# Side-chain requirements of a minibinder against L-threonylcarbamoyladenylate synthase

The target is L-threonylcarbamoyladenylate synthase from Candidatus Pacearchaeota, or possibly one domain of it. Enzymes of this family make a precursor for tRNA modification. The binding site spans a helix, several strands and neighboring loops, and extends to the C-terminus, mixing hydrophobic side chains with many lysines and arginines.

Target sequence: MMIKFSEIDSSEKKRIISEMQKGKIFIYPTDTIYGIGCDASNDESVRKIRELKKREKMPFSVIVPSKAWLYENCEINSRSRIFIEKLPGPFTYLFKLRKAGRKKISENLIPGLSTLGIRIPNHPFTEIIAEFGKPFVTTSVNLSGKPFIKKISEIPDEFRKKCIIIDAGQIKGKPSLLIDITGKMPKILKR

The starting design is a helical minibinder of 93 residues: MNAKELAEAFFNKFMYDEEDFTEDSKIDAEYYSEEFAEIFEDDEYALQILEELAKILKEYFEYLKEEGDEDAEEALEAIDEFLKAIKILKKRQ

Structure prediction before any mutation:
């Protein structure tokens, strides 16, 4: 099923949110690249994305519905607030989850971890995720080790059969940088 | 110096130090590191991202300086030099 982003009115938005609540998997636009995701608390849906991507242990990041979610569910101090105040933006930040926050995230999303990559994209589709009101999985649309897609025609066939596709045409961005802000010194992660 | 070289210098200055790396952060870093290289494919995009990040880090280290952190001044000087270089390279585009 494919939905053109430019054609989403208020009734289609409500339908999309209802499908998110049912644990459906979406391919959707962001300010950087197309993402694939689902309700981050839904173990079955997260497991299906992991199977599609063939990434057994790699943690996934999430889009959170608001900055308030961060303050409620993450360990936040005076230093990390500086980064939060700059959201939305094109960066993914690692936060340490409080116990309450960890319970809202599928174990399969971050197997054995208490840190979570989090972003709030600067894109209109993010407003639909905000209305959904829960963290939403975000990871690139590709098999592990393969190029990410820039437009819907590049979606692998196995993904098309299992995903609701939000078509926003060609996106020319690059994957977001990951910044570890869990310590005193922020670190751009590079191998 | 071009945008790619500037990006490499920036990342090398702010690269993860293992002494600061937590168990959870290390695991996440290993899984995300493959995406790091994409910033170098488009000079205009790379410069935009570097400038945005440098401004955020500038505010962060200004906060640390106000809190009495002695290492913040060196970081701020480096950030100011990167911002100058970024502006020069953006004008060439």
């Amino acid at each position: 099923m494919m939905i053109k982003f430019s054609e989403i009115d208020s009734s289609e938005k409500k339908r999309i949110i209802s499908e998110m609540q049912k644990g459906k998997i979406f391919i959707y636009p962001t300010d950087t690249i197309y993402g694939i995701g689902c309700d981050a608390s839904n173990d079955e849906s997260v497991r299906k994305i992991r199977e599609l991507k063939k990434r057994e242990k790699m943690p996934f990041s999430v889009i959170v519905p608001s900055k308030a979610w961060l303050y409620e569910n993450c360990e936040i101090n005076s230093r990390s607030r500086i980064f939060i105040e700059k959201l939305p933006g094109p960066f993914t930040y690692l936060f340490k989850l409080r116990k309450a926050g960890r319970k809202k995230i599928s174990e399969n999303l971050i197997p054995g971890l208490s840190t979570l990559g989090i972003r709030i994209p600067n894109h209109p589709f993010t407003e639909i995720i905000a209305e959904f009101g829960k963290p939403f999985v975000t990871t690139s649309v590709n098999l592990s080790g393969k190029p990410f897609i820039k437009k819907i025609s590049e979606i692998p066939d196995e993904f098309r059969k299992k995903c609701i596709i939000i078509d926003a045409g060609q996106i020319k961005g690059k994957p977001s940088l990951l910044i570890d802000i869990t310590g005193k010194m922020p670190k751009i992660l590079k191998r | 110096m071009n945008a790619k070289e500037l990006a490499e210098a920036f990342f090398n200055k702010f690269m993860y130090d293992e002494e600061d790396f937590t168990e959870d952060s290390k695991i996440d870093a290993e899984y995300y590191s493959e995406e790091f290289a994409e910033i170098f494919e488009d000079d205009e995009y790379a410069l935009q991202i570097l400038e945005e990040l440098a401004k955020i880090l500038k505010e962060y280290f200004e906060y640390l300086k106000e809190e009495g952190d002695e290492d913040a001044e060196e970081a701020l000087e480096a950030i100011d030099e990167f911002l100058k270089a970024i502006k020069i390279l953006k004008k060439r585009q």

All structures here are computer models, and every effect on binding is predicted from them, not measured. Each candidate is made from the running best and compared with it, and substitutions always refer to the binder.

## 1. Position 63

It would seem that Tyr63 to Val leaves predicted affinity for the target much higher. In the binder's third helix, tyrosine lies against target Ser78, Arg79 and Ile82, whereas valine touches only Ile82. Elsewhere, binder Met15 gains a backbone-to-backbone hydrogen bond with target Ile188, and binder Asp24 bonds to the backbone of target Thr115, although some other contacts lapse. A compact hydrophobic group may suit the isoleucine while letting the whole binder settle differently. This candidate becomes the running best.

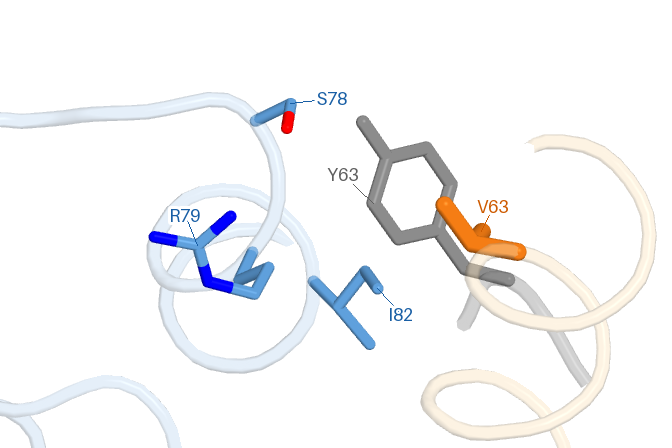
Tyr63 to Val beside target Ser78, Arg79 and Ile82, with the old side chain gray, the new one orange and target residues blue. Throughout, dashed lines are the polar contacts of just the one model drawn; the discussion ignores those that don't recur across predictions.

## 2. Position 78

Ala78 to Phe is evaluated for its effect on binding, and the computed call is neutral. Neither side chain, in the binder's fourth helix, makes steady contact with the target, so the ring apparently has nothing to act on. The backbone hydrogen bond to target Ile188 passes from binder Met15 to Phe14. The running best stands.

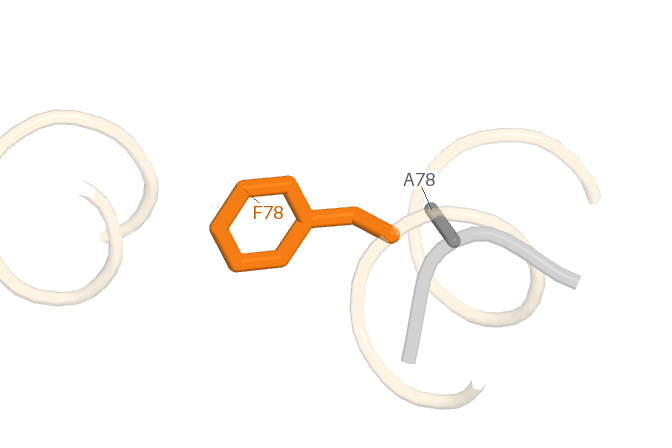
Ala78 to Phe, with no target residue near enough to draw.

## 3. Positions 32, 52 and 60

For the variant combining Tyr32 to His, Glu52 to Lys and Tyr60 to Phe, the predicted strength of binding grows. His32, in the second helix, keeps contact with target Leu178 but gives up the tyrosine's hydrogen bonds to the target backbone. Lys52, in the third, reaches target Pro90 as well as Phe91. Phe60 loses target Ile82 and the hydrogen bond to the backbone of Lys184, but adds Met185 to Arg79, Phe83 and Pro186. A purely nonpolar ring may suit this largely hydrophobic patch, though no substitution can be credited individually. All three are carried forward.

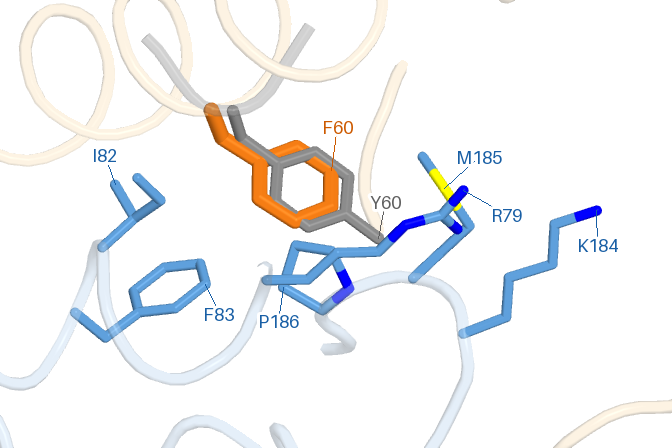
Tyr60 to Phe among target Arg79, Ile82, Phe83, Lys184, Met185 and Pro186.

## 4. Position 45

Tyr45 to Lys appears to leave modelled affinity lower. Both side chains, in the third helix, rest against target Lys174, so the contacts alone do not explain the decline. Plausibly, an aromatic ring accommodates the target lysine's aliphatic stem, whereas a second lysine brings like charges together. Tyr45 is retained.

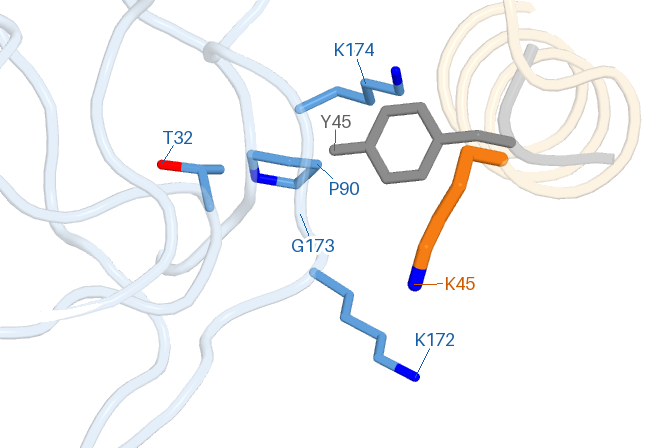
Tyr45 to Lys near target Pro90, Gly173 and Lys174.

## 5. Positions 15, 53 and 57

Met15 to Leu, Leu53 to Phe and Leu57 to Pro are evaluated together, and the prediction is strongly unfavorable. The binder can no longer be placed reliably on the target. Previously, Met15 in the first helix covered target Pro186, Lys187 and Ile188, while Leu53 met target Phe91 and Leu57 met Phe83 and Pro186. A proline within the third helix could disrupt its backbone hydrogen bonding, but the other substitutions may also contribute. None is kept.

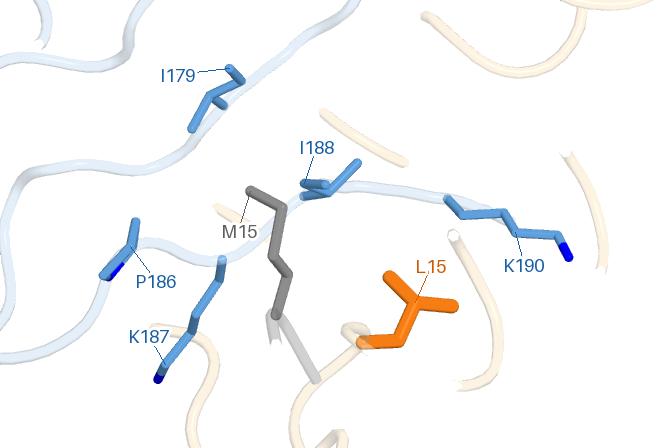
Met15 to Leu near target Ile179, Pro186, Lys187, Ile188 and Lys190.

## 6. Position 28

For the Asp28 to His variant, the computed strength of binding grows. Aspartate, in the second helix, touches only target Leu94. Histidine lies against target Pro59, Leu94 and Leu113, and hydrogen-bonds to Thr115, including its backbone. The imidazole probably suits this spot because it offers a flat face to hydrophobic neighbors and polar nitrogens to the threonine, without placing a carboxylate beside leucine. His28 joins the running best.

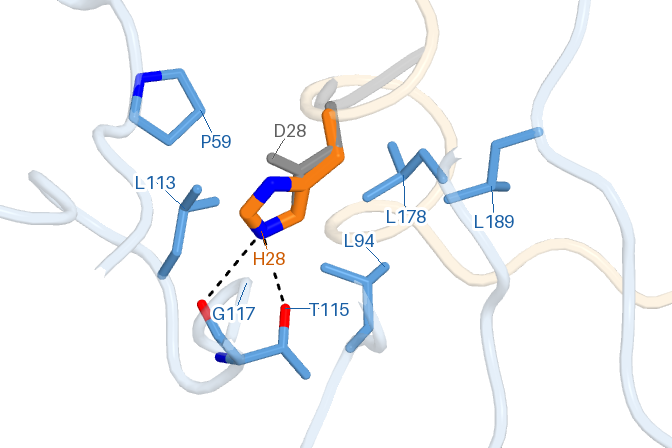
Asp28 to His among target Pro59, Leu94, Leu113 and Thr115.

## 7. Positions 16, 18, 36 and 60

It would seem that Tyr16 to Asp, Glu18 to Gln, Phe36 to Asp and Phe60 to Trp together leave predicted affinity lower. In the loop after the first helix, Asp16 loses the tyrosine's contact with target Lys190, which Gln18 only grazes. Phe36, in the second helix, covered target Leu177, Ile188 and Lys190, whereas aspartate makes only glancing contacts. Trp60 trades target Ile82 for Lys184. Replacing a ring with a charge beside hydrophobic residues is a likely cost, though it is not isolated. The running best is unchanged.

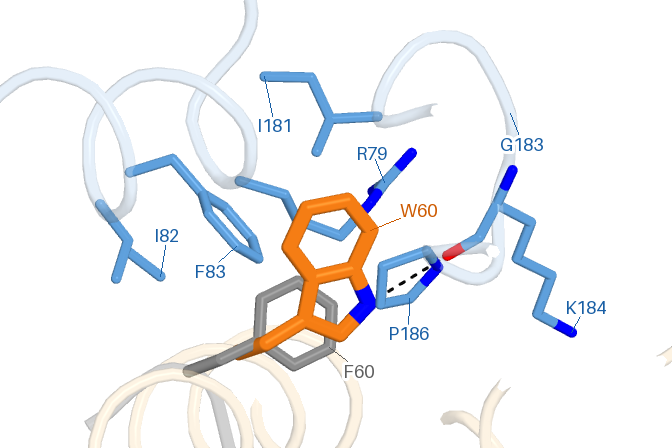
Phe60 to Trp near target Arg79, Ile82, Phe83, Lys184 and Pro186.

## 8. Positions 31, 33 and 60

The combination of Tyr31 to Glu, Ser33 to Ala and Phe60 to Tyr is assessed, and the computed call is strongly unfavorable. The binder shifts on the target. In its second helix, Glu31 loses the tyrosine's hold on target Arg55, Lys57, Met58 and Pro59, and Ala33 no longer meets target Arg191. Tyr60 bonds to the backbone of target Lys184 but leaves Ile82 and Met185. Binder Met15 also loses its backbone bond to target Ile188. The damage may reflect the overall displacement, and the candidate is set aside.

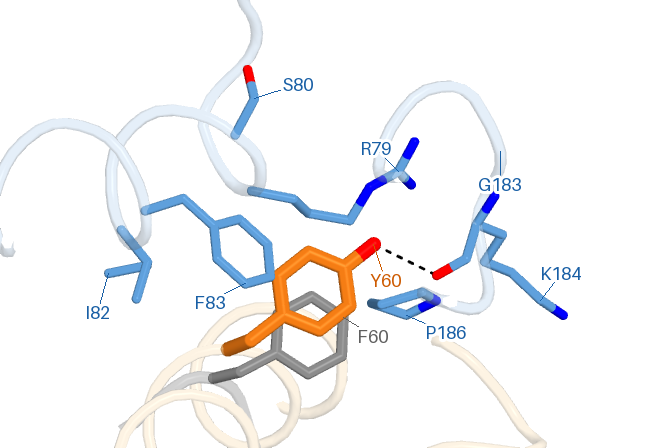
Phe60 to Tyr near target Arg79, Ile82, Phe83, Lys184 and Pro186.

## 9. Positions 8, 18, 67 and 71

For the variant with Glu8 to Tyr, Glu18 to Tyr, Glu67 to Ala and Asp71 to Phe, the predicted strength of binding grows. Direct contacts explain little: Tyr8, Ala67 and Phe71 have no steady target partner, Tyr18 only brushes target Lys190 and Arg191, and the salt bridge from Glu67 to target Arg79 disappears. The benefit may be indirect, since binder Met15 now reaches target Ile179, Tyr16 bonds to the backbone of target Arg191, and Ser25 meets target Leu189. All four are carried forward.

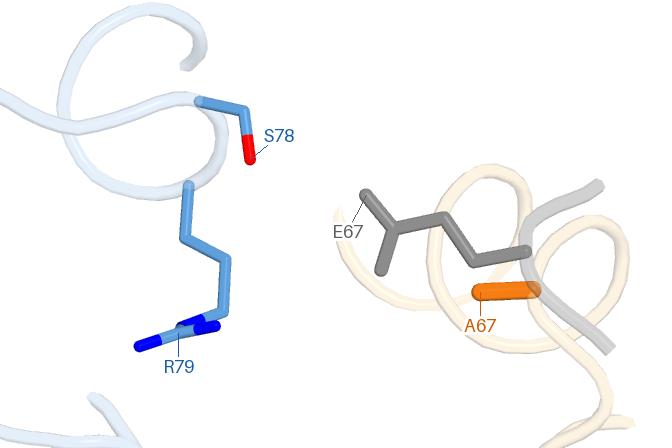
Glu67 to Ala beside target Ser78 and Arg79.

## 10. Position 15

Met15 to Ala appears to leave modelled affinity much lower. Methionine spans target Ile179, Pro186 and Ile188 and forms the backbone hydrogen bond with Ile188. Alanine keeps only a nonpolar contact with Ile188, and neighboring binder Tyr16 releases target Lys190 and Arg191. This single substitution suggests that the long, flexible side chain both fills a hydrophobic patch and holds the binder's backbone against the target's C-terminal segment. Met15 stays.

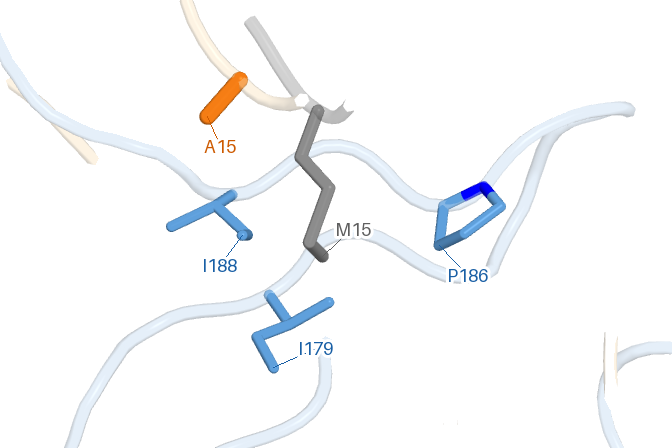
Met15 to Ala against target Ile179, Pro186 and Ile188.

## 11. Positions 24, 25, 49 and 57

Asp24 to Tyr, Ser25 to Thr, Ile49 to Met and Leu57 to Lys are evaluated together, and the predicted effect is strongly unfavorable. No dependable binding arrangement emerges. In the running best, Asp24 in the second helix hydrogen-bonds to target Ser114 and Thr115, and Ser25 to target Asp180. In the third helix, Ile49 touches target Pro90 and Leu57 grazes Pro186. Bulkier residues might break the polar network, or lysine might disturb the binder's own packing; the causes cannot be separated. None is adopted.

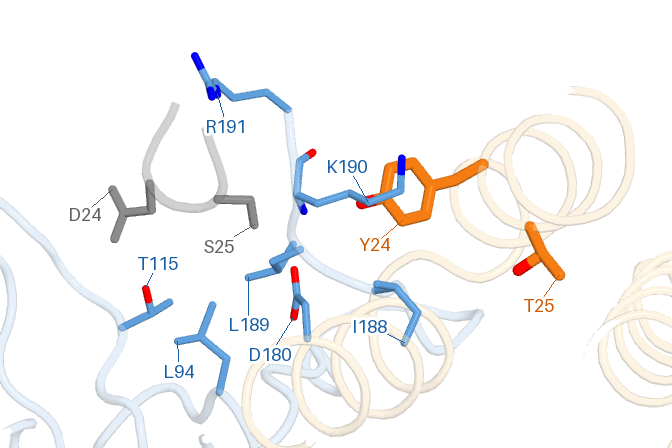
Asp24 to Tyr and Ser25 to Thr, laid onto the earlier design's pose, near target Thr115, Asp180 and Leu189.

## 12. Positions 16, 21, 32 and 59

With Tyr16 to Glu, Phe21 to Tyr, His32 to Tyr and Glu59 to Ala, the computed strength of binding shrinks. Glu16 leaves target Lys190 and Arg191 for a salt bridge with Lys187, while Tyr21 leaves that lysine and bonds to the backbone of Lys190. Tyr32 exchanges a hydrogen bond to the backbone of target Leu178 for one to Ser61, and Ala59 forfeits the salt bridge with target Lys86. Binder Met15 also loses target Ile179, Pro186 and its backbone bond to Ile188. The new polar contacts apparently fail to compensate, and the running best stands.

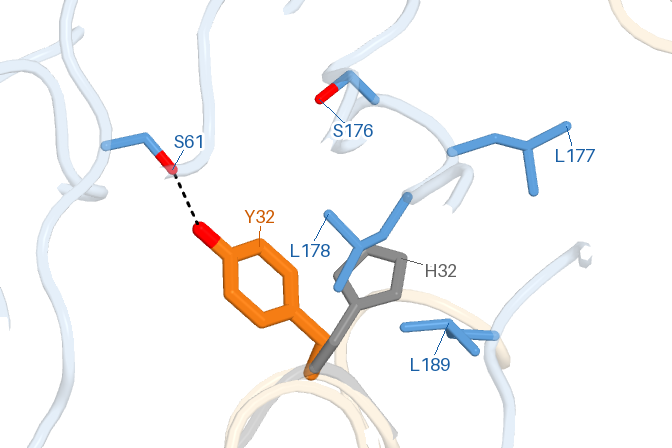
His32 to Tyr near target Ser61, Ser176, Leu177 and Leu178.

## 13. Positions 16, 21, 24 and 36

It would seem that Tyr16 to Gln, Phe21 to Leu, Asp24 to Met and Phe36 to Tyr leave predicted affinity much lower. Gln16 moves from target Lys190 and Arg191 to Lys187, Leu21 keeps only target Leu189, and Tyr36 preserves the phenylalanine's partners. Met24 remains near target Leu113 and Thr115 but cannot reproduce the aspartate's hydrogen bonds. That loss is a plausible contributor, alongside the lapse of bonds from binder Met15 and His32 to the target backbone. The candidate is not kept.

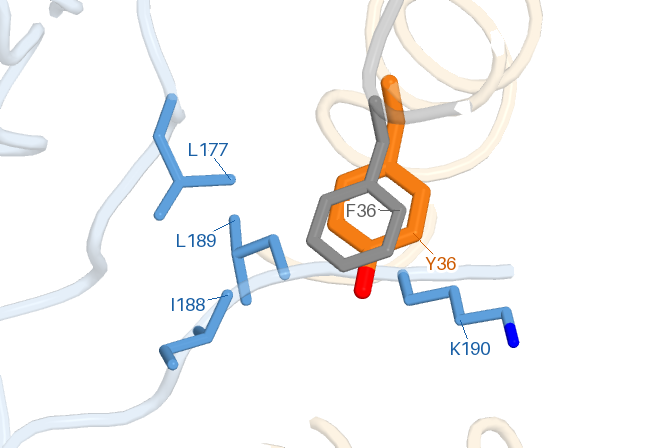
Phe36 to Tyr against target Leu177, Ile188, Leu189 and Lys190.

## 14. Position 31

Tyr31 to Glu is evaluated alone, and the modelled call is neutral. Glutamate maintains contact with target Lys57, Met58 and Pro59, and forms a salt bridge and a backbone hydrogen bond with Arg55. Charge pairing on this basic loop seems to offset the lost aromatic surface. The substitution is therefore unlikely to explain candidate 8 by itself. Tyr31 remains in the running best.

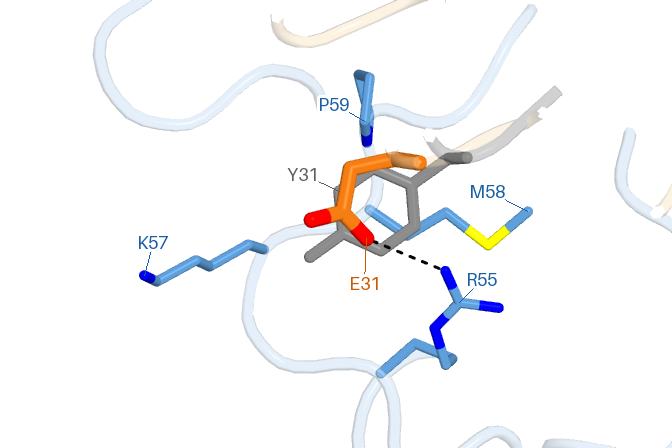
Tyr31 to Glu beside target Arg55, Lys57, Met58 and Pro59.

## 15. Positions 15, 31, 52 and 60

For the variant carrying Met15 to Ala, Tyr31 to Glu, Lys52 to Gln and Phe60 to Tyr, the predicted strength of binding shrinks sharply. Ala15 again loses target Ile179, Pro186 and the backbone bond to Ile188. Glu31 pairs with target Arg55, Gln52 keeps target Pro90 and Phe91, and Tyr60 trades target Met185 for a bond to the backbone of Lys184. Since Ala15 alone produces a large predicted loss, it could account for this one, leaving the effects of Gln52 and Tyr60 unresolved. The running best is unchanged.

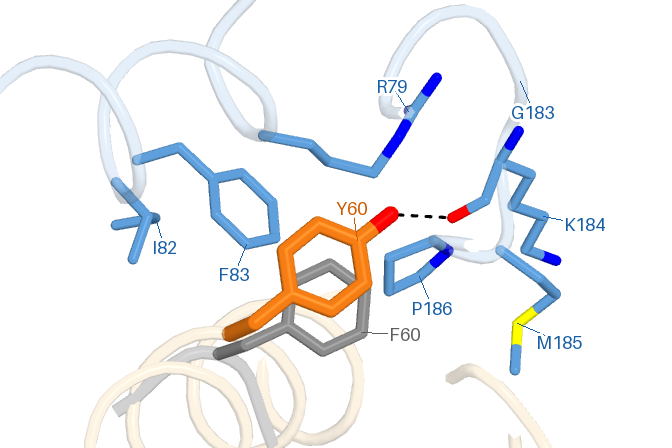
Phe60 to Tyr among target Arg79, Ile82, Phe83, Lys184, Met185 and Pro186.

## 16. Positions 16, 31, 60 and 64

Together, Tyr16 to Ser, Tyr31 to His, Phe60 to Leu and Leu64 to Tyr appear to leave computed affinity lower. Ser16 exchanges target Lys190 and Arg191 for Lys187, and His31 hydrogen-bonds to target Arg55 but loses Lys57. Leu60 no longer reaches target Met185 or Pro186, although Tyr64 adds a bond to the backbone of Lys184. Binder Met15 again loses its backbone bond to target Ile188. A looser grip on the target's C-terminal segment may be responsible. None is retained.

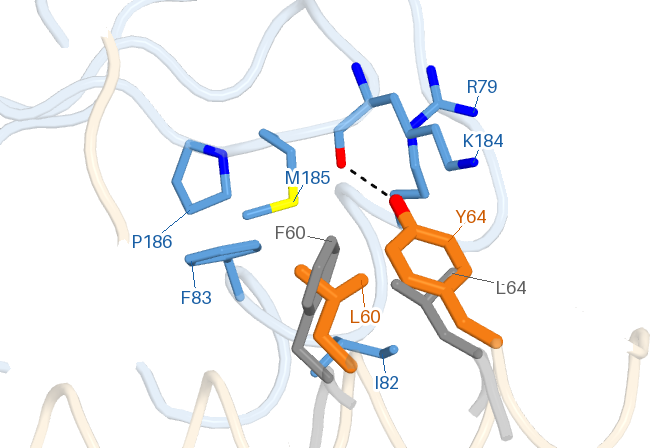
Phe60 to Leu and Leu64 to Tyr near target Arg79, Ile82, Phe83, Lys184, Met185 and Pro186.

## 17. Position 69

Asp69 to Gln is assessed for its effect on binding, and the prediction is neutral. In the loop after the third helix, aspartate has no steady target partner and glutamine only skims target Arg79. The charge at this peripheral position seems to matter little, and the running best stands.

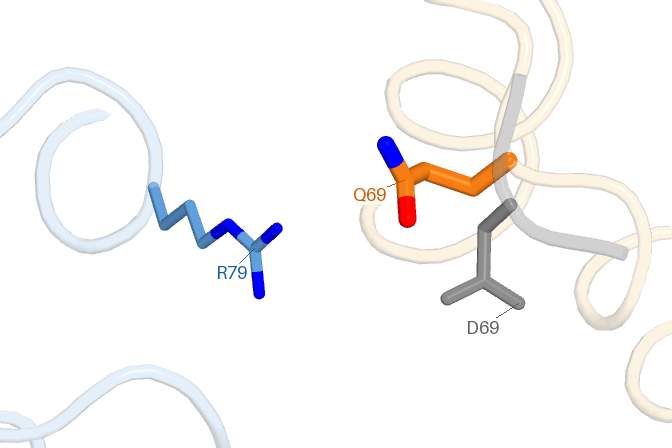
Asp69 to Gln near target Arg79.

## The best design

The best design overall is candidate 9, which carries Tyr8, Tyr18, His28, His32, Lys52, Phe60, Val63, Ala67 and Phe71. It is predicted to bind much more strongly than the starting design, and its interface is modelled with confidence.

Final sequence: MNAKELAYAFFNKFMYDYEDFTEDSKIHAEYHSEEFAEIFEDDEYALQILEKLAKILKEFFEVLKEAGDEFAEEALEAIDEFLKAIKILKKRQ

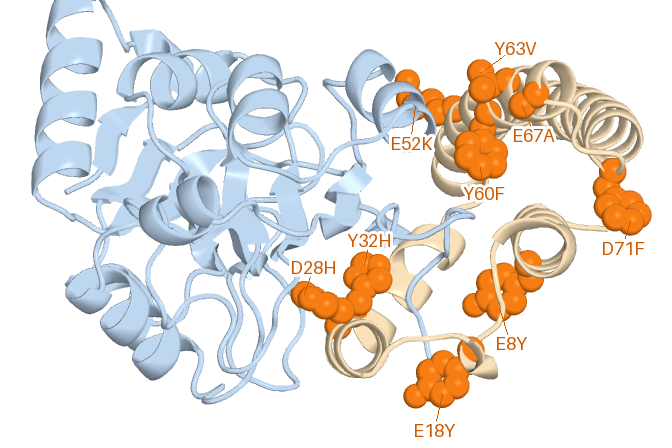
The whole final complex, with the target pale blue, the binder pale orange and side chains that differ from the start shown as orange spheres.

## What the target asks of a binder

The clearest preferences come from single substitutions. The predictions favor a long hydrophobic side chain, methionine, at binder position 15, covering target Ile179, Pro186 and Ile188 and supporting backbone pairing. They favor histidine at 28, packing against target Pro59, Leu94 and Leu113 while bonding to Thr115. Compact valine is preferred to tyrosine at 63, beside target Ile82, and tyrosine to lysine at 45, beside target Lys174.

Combined substitutions give more tentative guidance. They support Asp24 and Ser25 as hydrogen-bonding partners for target Ser114, Thr115 and Asp180, and His32 against target Leu178. They also support aromatic rings at 16 and 36, along the target's C-terminal segment, and phenylalanine at 60, between target Phe83 and Pro186. Binder position 31 accepts tyrosine or glutamate, while the changes tried at 69 and 78 make little predicted difference.

The predictions argue against shortening Met15 to alanine or placing a positive charge at 45. Less directly, they discourage bulky residues at 24, a charge at 36, and proline or lysine at 57. Additional salt bridges are no guarantee of higher predicted affinity, particularly when hydrophobic coverage and hydrogen bonds to the target backbone are lost in exchange.